User: A phenylalanine on a helix near the start of my target, a tRNA-binding protein from Bacteroidota, has binder side chains gathered all around it. How does the design, an 80-residue minibinder, meet this site?

Target: MILDNLFKSFRDLDIRVGTVIDAEFLKKAIKPSYKLKIDFGIIGVLKSSAQITKLYDAEKLVGTQVIAVVNFPKKQVANVMSECLVLGIVNDDEVILLRPDFEVKNGLKIS

Starting binder: SELEKKARELAPKFMQYAGAFEEQIRVTRGLDADDPEDRAYIEEKAQILGLFMTSLDLKSMGYNRDEVDEVLKLILRITH

A model of the two together, with the target as the first chain:
């Protein structure tokens, strides 16, 4: 029963490409983080929080594409309801974002 | 069966994927692994993403959807 639900969640997993349209420092976060708004095309604009301030400047993030899980339950992080999980690689205290190799239409699904 | 052998072969790699995703989710979302709600979230979502990565490995080996599903279900039984 628990394993059946886990497997169904795997089959329902929804990973999309989106473009960052806003990035600002998340004031109330315990660790330095950005609040992001990400355009996923027909899905809409979703908010996310991410600890990516060490390698990325907020102004340079706007216009760049990221890869995120869009269908996990929302998670409250500080004063932001995070609606998607931006994917990256953790290397010590740095988070390196996953990106498409070429620019693609917002909302395309990873499969 | 051959699919059971494959599941036993890949179970350690699934665990490695899930472990890496636990770290990614915890750090990226700034979650507290000592908080029971955060812990449960991290573990569940990391396993879902681990299954996704393992499914990609199985597809690259030439398994069809039904075979992938069976191996992944067996991996879950082996690792739980």
């Amino acid at each position: 029963m628990i394993l059946d639900n886990l497997f169904k969640s795997f089959r329902d997993l929804d990973i999309r490409v989106g473009t960052v349209i806003d990035a600002e420092f998340l004031k109330k976060a315990i660790k330095p983080s950005y609040k992001l708004k990400i355009d996923f095309g027909i899905i809409g604009v979703l908010k996310s929080s991410a600890q990516i301030t060490k390698l990325y400047d907020a102004e340079k993030l706007v216009g760049t594409q990221v890869i995120a899980v869009v269908n996990f339950p929302k998670k409250q992080v500080a004063n932001v309801m995070s609606e998607c999980l931006v994917l990256g690689i953790v290397n010590d205290d740095e988070v390196i974002l996953l990106r498409p190799d070429f620019e693609v239409k917002n909302g395309l699904k990873i499969s | 069966s051959e699919l059971e052998k494959k599941a036993r072969e890949l179970a350690p790699k699934f665990m490695q994927y899930a472990g890496a995703f636990e770290e990614q989710i915890r750090v990226t979302r700034g979650l507290d692994a000592d908080d029971p709600e955060d812990r449960a979230y991290i573990e569940e979502k990391a396993q879902i993403l681990g299954l996704f990565m393992t499914s990609l490995d199985l597809k690259s080996m030439g398994y069809n959807r039904d075979e992938v599903d069976e191996v992944l279900k067996l991996i879950l039984r082996i690792t739980h």

Reply: That residue is the target's Phe10. The binder's second and third helices cover it and its neighbours Leu6, Phe7 and Leu13, while the first helix lies against target Leu85, Leu87 and Val90. All structures and binding changes here come from a computational model assessing predicted interfaces, with nothing measured. Each variant is compared with the incumbent, the best design so far.

User: Does E37D, in the binder's second helix, loosen its hold on the target?

Reply: No, the predicted hold is about the same. Glu37 only grazes target Lys75, and the shorter aspartate makes no steady contact, so there seems little to lose.

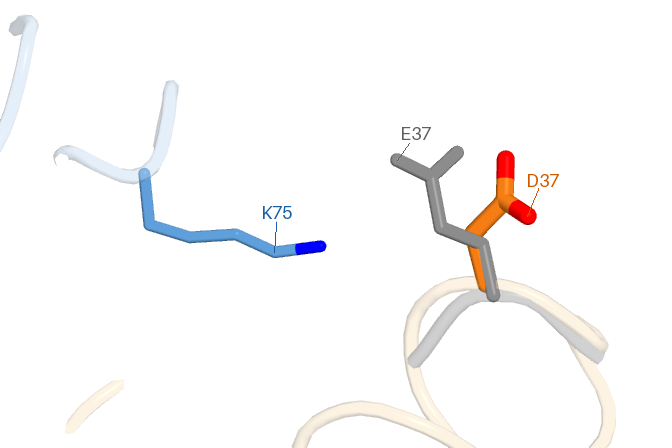
E37D beside target Lys75, with the old side chain gray, the new one orange and target residues blue, as in all the close-ups. The close-ups each come from a single predicted structure, whose polar contacts are dashed; the text goes by what most predictions agree on, which may be fewer bonds.

User: Tell me plainly whether F52S+D69V helps or harms.

Reply: It harms predicted binding greatly. Phe52, in the second helix, packs against target Phe10, Leu13 and Ile15, whereas the small, polar serine reaches only Phe10. In the third helix, Val69 keeps the contact with target Phe7 but gives up Asp69's salt bridge to Arg11. Binder Ile25 also leaves target Leu85. Uncovering a hydrophobic patch is a plausible cause, though the two changes come together.

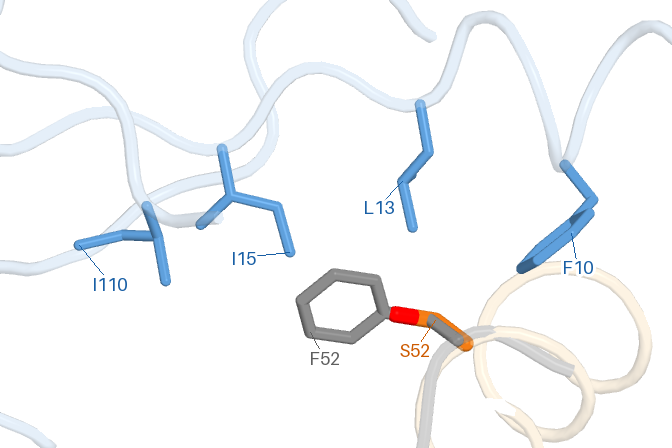
F52S with target Phe10, Leu13, Ile15 and Ile110.

User: Can L51F+V68L out-bind the incumbent?

Reply: No, it is predicted to fall short. Position 51, in the second helix, touches target Phe10 with either side chain, and position 68, in the third, stays at the fringe of Arg11. Binder Phe52 gains target Ile110, but Val27 loses its backbone hydrogen bond to target Gln51. The added bulk may shift the binder, with neither change singled out.

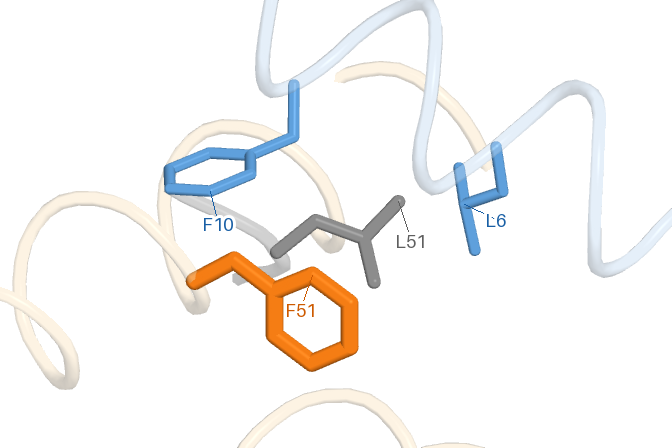
L51F near target Leu6 and Phe10.

User: Does D69P weaken the hold?

Reply: No, the modelled hold is essentially unchanged. Proline still meets target Phe7, and the salt bridge to Arg11 disappears. So do binder Leu31's contact with target Lys75 and the close approach of binder Arg65 to Arg11, whose like charges may have been a cost. The bridge appears dispensable, which points toward Phe52 as the likelier source of the earlier loss.

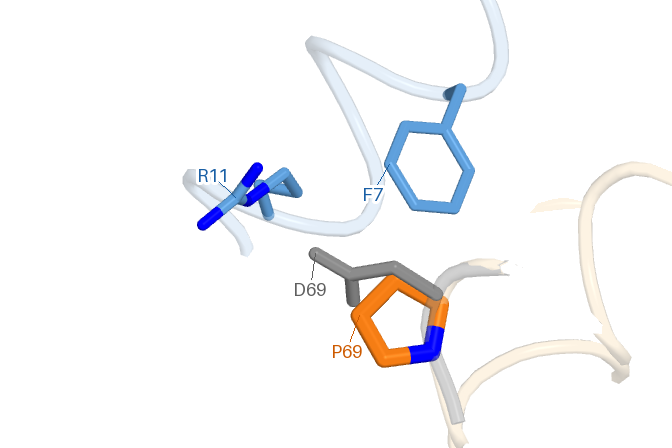
D69P with target Phe7 and Arg11.

User: Does L49Y help or harm?

Reply: It harms, by the prediction. From the second helix, Leu49 packs on target Leu13 and Phe72. Tyrosine meets Leu87 instead, binder Ile48 loses Phe72, and binder Phe21 comes against Phe72, Leu85 and Leu87. I infer that the larger ring and its hydroxyl fit poorly, forcing a rearrangement that the new contacts do not repay.

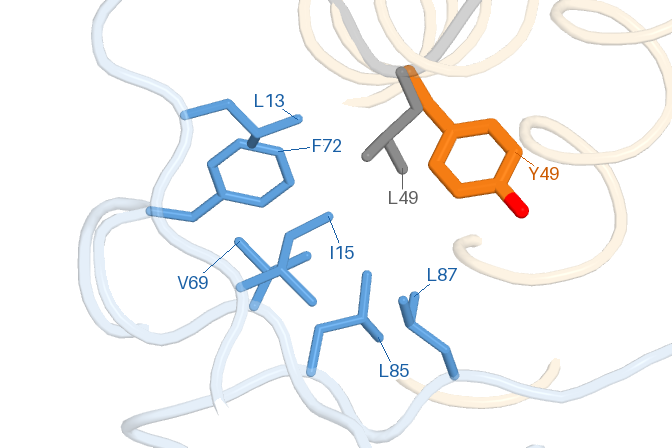
L49Y among target Leu13, Ile15, Val69, Phe72, Leu85 and Leu87.

User: Can the K73Y variant beat the incumbent?

Reply: No, the prediction is roughly a tie. Lys73, in the third helix, rests on target Phe7. Tyrosine keeps that, adds Leu3 and Asp4, and hydrogen-bonds to Asp4. Other contacts shift too, with binder Gln24 moving its hydrogen bond from the backbone of target Gly88 to that of Val86. The contacts do not explain why the extra packing brings no gain.

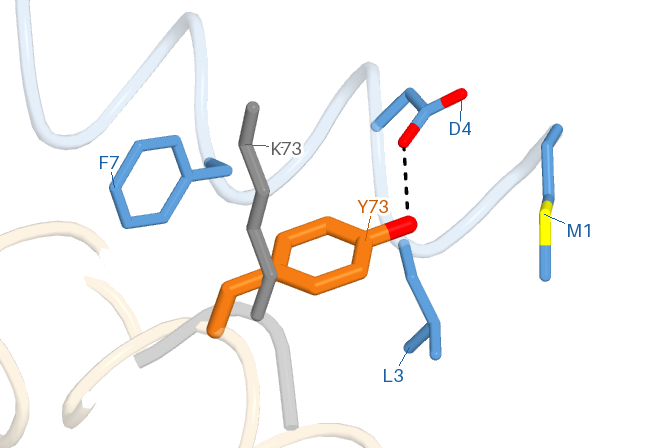
K73Y with target Met1, Leu3, Asp4 and Phe7.

User: Does L49D reduce the binder's grip?

Reply: Yes, the predicted grip is far weaker. Where leucine packs on target Leu13 and Phe72, the aspartate variant has no reliable pose, so its contacts cannot be described. Burying a charge among hydrophobic side chains is generally costly. Together with the tyrosine result, this suggests a need for a nonpolar residue of moderate size.

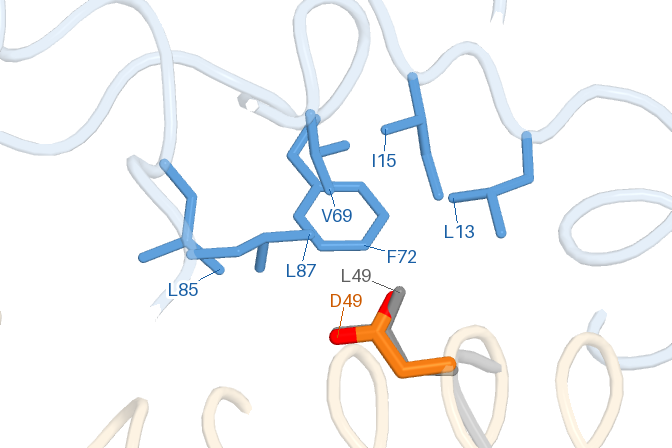
L49D, laid onto the earlier design's pose, among target Leu13, Ile15, Val69, Phe72, Leu85 and Leu87.

User: Tell me whether L51H helps or harms.

Reply: It harms computed binding severely. Histidine touches target Phe10 as leucine does, and binder Leu72 loses target Phe7, which seems little for so large a drop. A polar ring may be poorly suited to this hydrophobic spot. The variant with phenylalanine here also does worse, so leucine's shape may matter too.

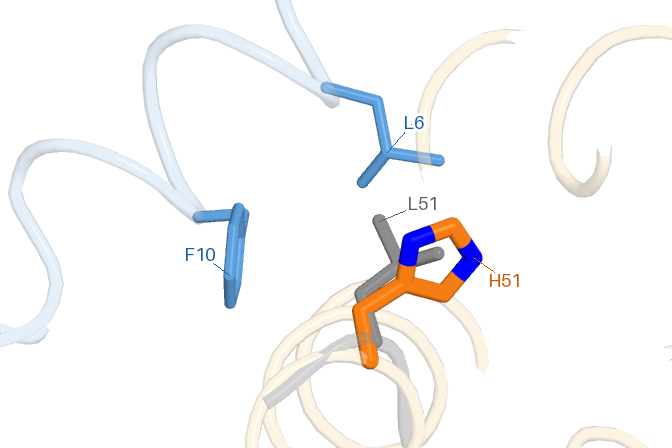
L51H near target Leu6 and Phe10.

User: Can E37Q out-bind the incumbent?

Reply: No, it is expected to tie. Neutral glutamine loses the faint contact with target Lys75, and binder Gln24 again trades the target's Gly88 backbone for Val86. Neither length nor charge seems to matter much at position 37.

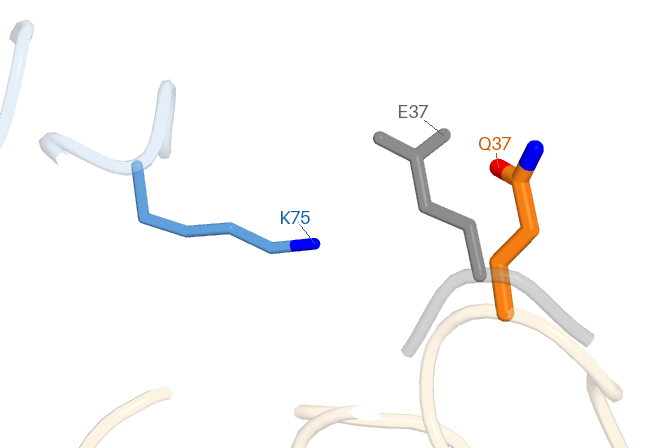
E37Q beside target Lys75.

User: Does E23R+K45L weaken the hold?

Reply: No, the predicted hold stays about level. In the first helix, Glu23 packs on target Val90, which arginine only brushes. In the second, leucine replaces lysine against target Phe72. Binder Ile25 loses target Leu85, and Val27 loses its hydrogen bond to Gln51. Both positions may be tolerant, or a gain may cancel a loss.

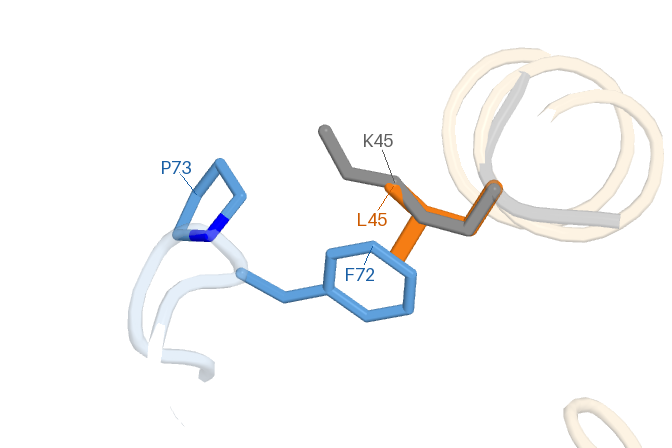
K45L with target Phe72 and Pro73.

User: Is L76G a help or a harm?

Reply: A harm to modelled binding. Leu76, in the third helix, covers target Leu3 and Leu6, while glycine scarcely reaches Leu3. Binder Leu51 picks up Leu6, apparently without making up the difference. Lost hydrophobic packing is the likely reason, and glycine also tends to destabilize helices.

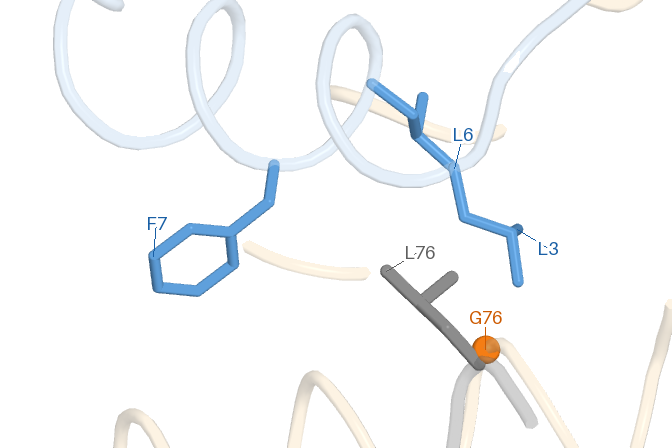
L76G with target Leu3, Leu6 and Phe7.

User: Can I48L+L72E outdo the incumbent?

Reply: No, it falls short in the prediction. Ile48, in the second helix, touches target Leu6, Ser9, Phe10, Leu13 and Phe72, and leucine loses Leu13. Glu72, in the third, still meets target Phe7 and Phe10, but sets a charge against their rings. Binder Leu49 also loses target Phe72, and Phe52 loses Phe10. The altered branching, the charge or both could be responsible. The starting design is still the incumbent.

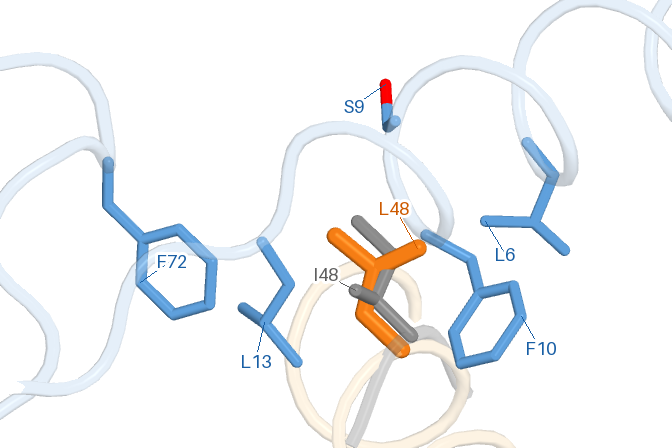
I48L among target Leu6, Ser9, Phe10, Leu13 and Phe72.

User: Does T28V, in the first helix, loosen the hold?

Reply: No, the predicted hold becomes firmer. Thr28 packs on target Leu85 and makes a backbone-to-backbone hydrogen bond with Gln51. Valine preserves both and adds target Ala50 and Val95. It has nearly threonine's shape, with a methyl replacing the hydroxyl, which probably suits these nonpolar neighbours. This variant becomes the incumbent.

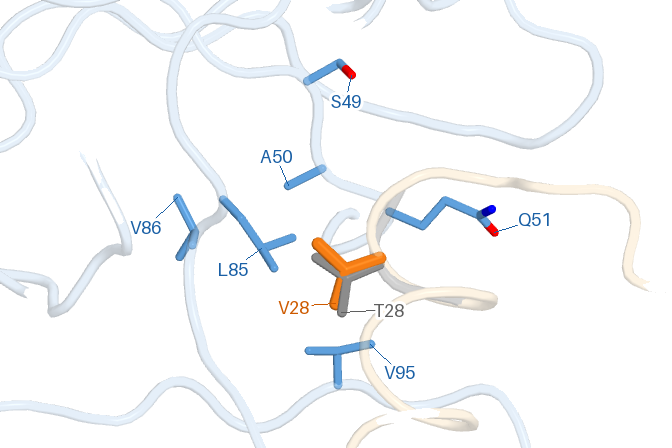
T28V with target Ser49, Ala50, Gln51, Leu85, Val86 and Val95.

User: Tell me plainly whether adding Q24L helps or harms.

Reply: It helps, according to the prediction. One turn earlier in the same helix, Gln24 packs on target Leu87, Gly88 and Val90 and hydrogen-bonds to the Gly88 backbone. Leucine keeps the packing and gives up the bond. A hydrophobic side chain seems worth more here than an amide, which must shed water to bind. The incumbent now carries T28V+Q24L.

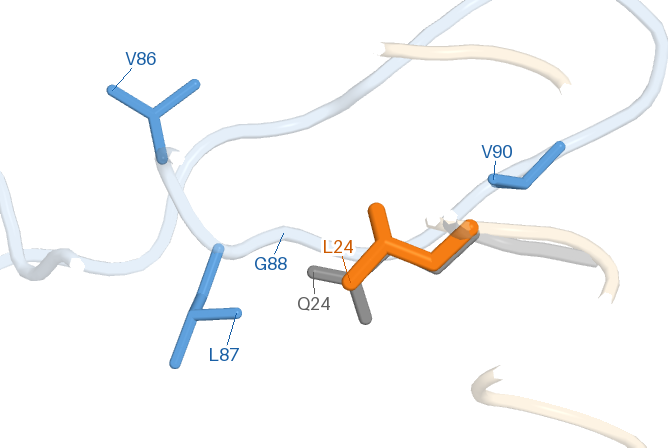
Q24L with target Val86, Leu87, Gly88 and Val90.

User: Can L24I+Q47A out-bind that incumbent?

Reply: No, it is computed to fall short. Isoleucine loses target Leu87 and only skims Gly88 and Val90. In the second helix, Ala47 touches target Leu6 as glutamine does. Binder Arg26 also comes near the like charge of target Lys31. Branching close to the backbone may spoil the fit at position 24, though Q47A could contribute. Leu24 and Gln47 stay.

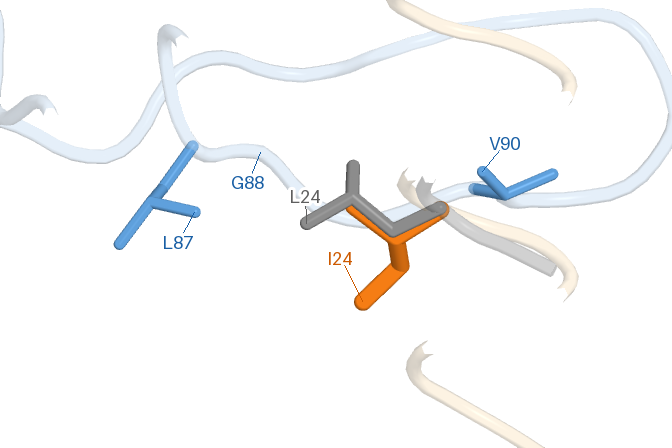
L24I with target Leu87, Gly88 and Val90.

User: Does R29W+K45Q reduce the hold?

Reply: No, the modelled hold tightens. In the incumbent's first helix, Arg29 packs on target Lys75 and Leu85 and hydrogen-bonds to Ser82 and the Cys84 backbone. Tryptophan retains all of this and adds packing on Val77, Ser82 and Cys84. Gln45 meets target Phe72 as lysine does, and binder Tyr41 gains packing and a hydrogen bond to the backbone of target Pro73. A broad ring that still donates a hydrogen bond plausibly suits the site, and both changes remove positive charge near the target. Neither is isolated, and both are kept.

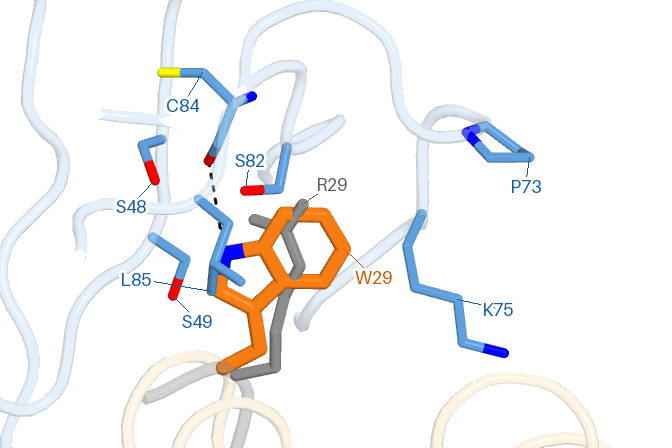
R29W with target Ser48, Ser49, Pro73, Lys75, Ser82, Cys84 and Leu85.

User: Which design is best overall?

Reply: The one carrying Q24L+T28V+R29W+K45Q. It is predicted to bind far better than the start, with a confidently modelled interface.

Final binder: SELEKKARELAPKFMQYAGAFEELIRVVWGLDADDPEDRAYIEEQAQILGLFMTSLDLKSMGYNRDEVDEVLKLILRITH

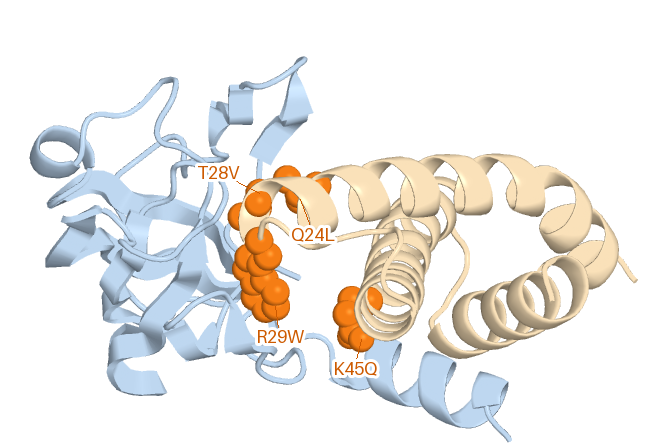
The whole final complex, with the target pale blue, the binder pale orange and the side chains that differ from the start as orange spheres.

User: What does this target want from a binder?

Reply: The predictions favor hydrophobic coverage of two neighbouring surfaces. Around target Phe10, from Leu3 to Ile15 and across to Phe72, they favor keeping binder Leu49, Leu51 and Leu76. Ile48, Phe52 and Leu72 also look important, though each is changed only in a pair.

On the surface around target Leu85, they favor leucine at binder position 24 and valine at 28, with the backbone hydrogen bonds to target Gln51 intact. Tryptophan at 29 is favored in combination with glutamine at 45.

Binder positions 37, 69 and 73 tolerate some substitutions without a predicted gain, so an added hydrogen bond or a retained salt bridge need not pay off. The predictions argue against charged or polar residues in the hydrophobic core, rings in place of Leu49 or Leu51, and shrinking the side chains that cover the target's helix.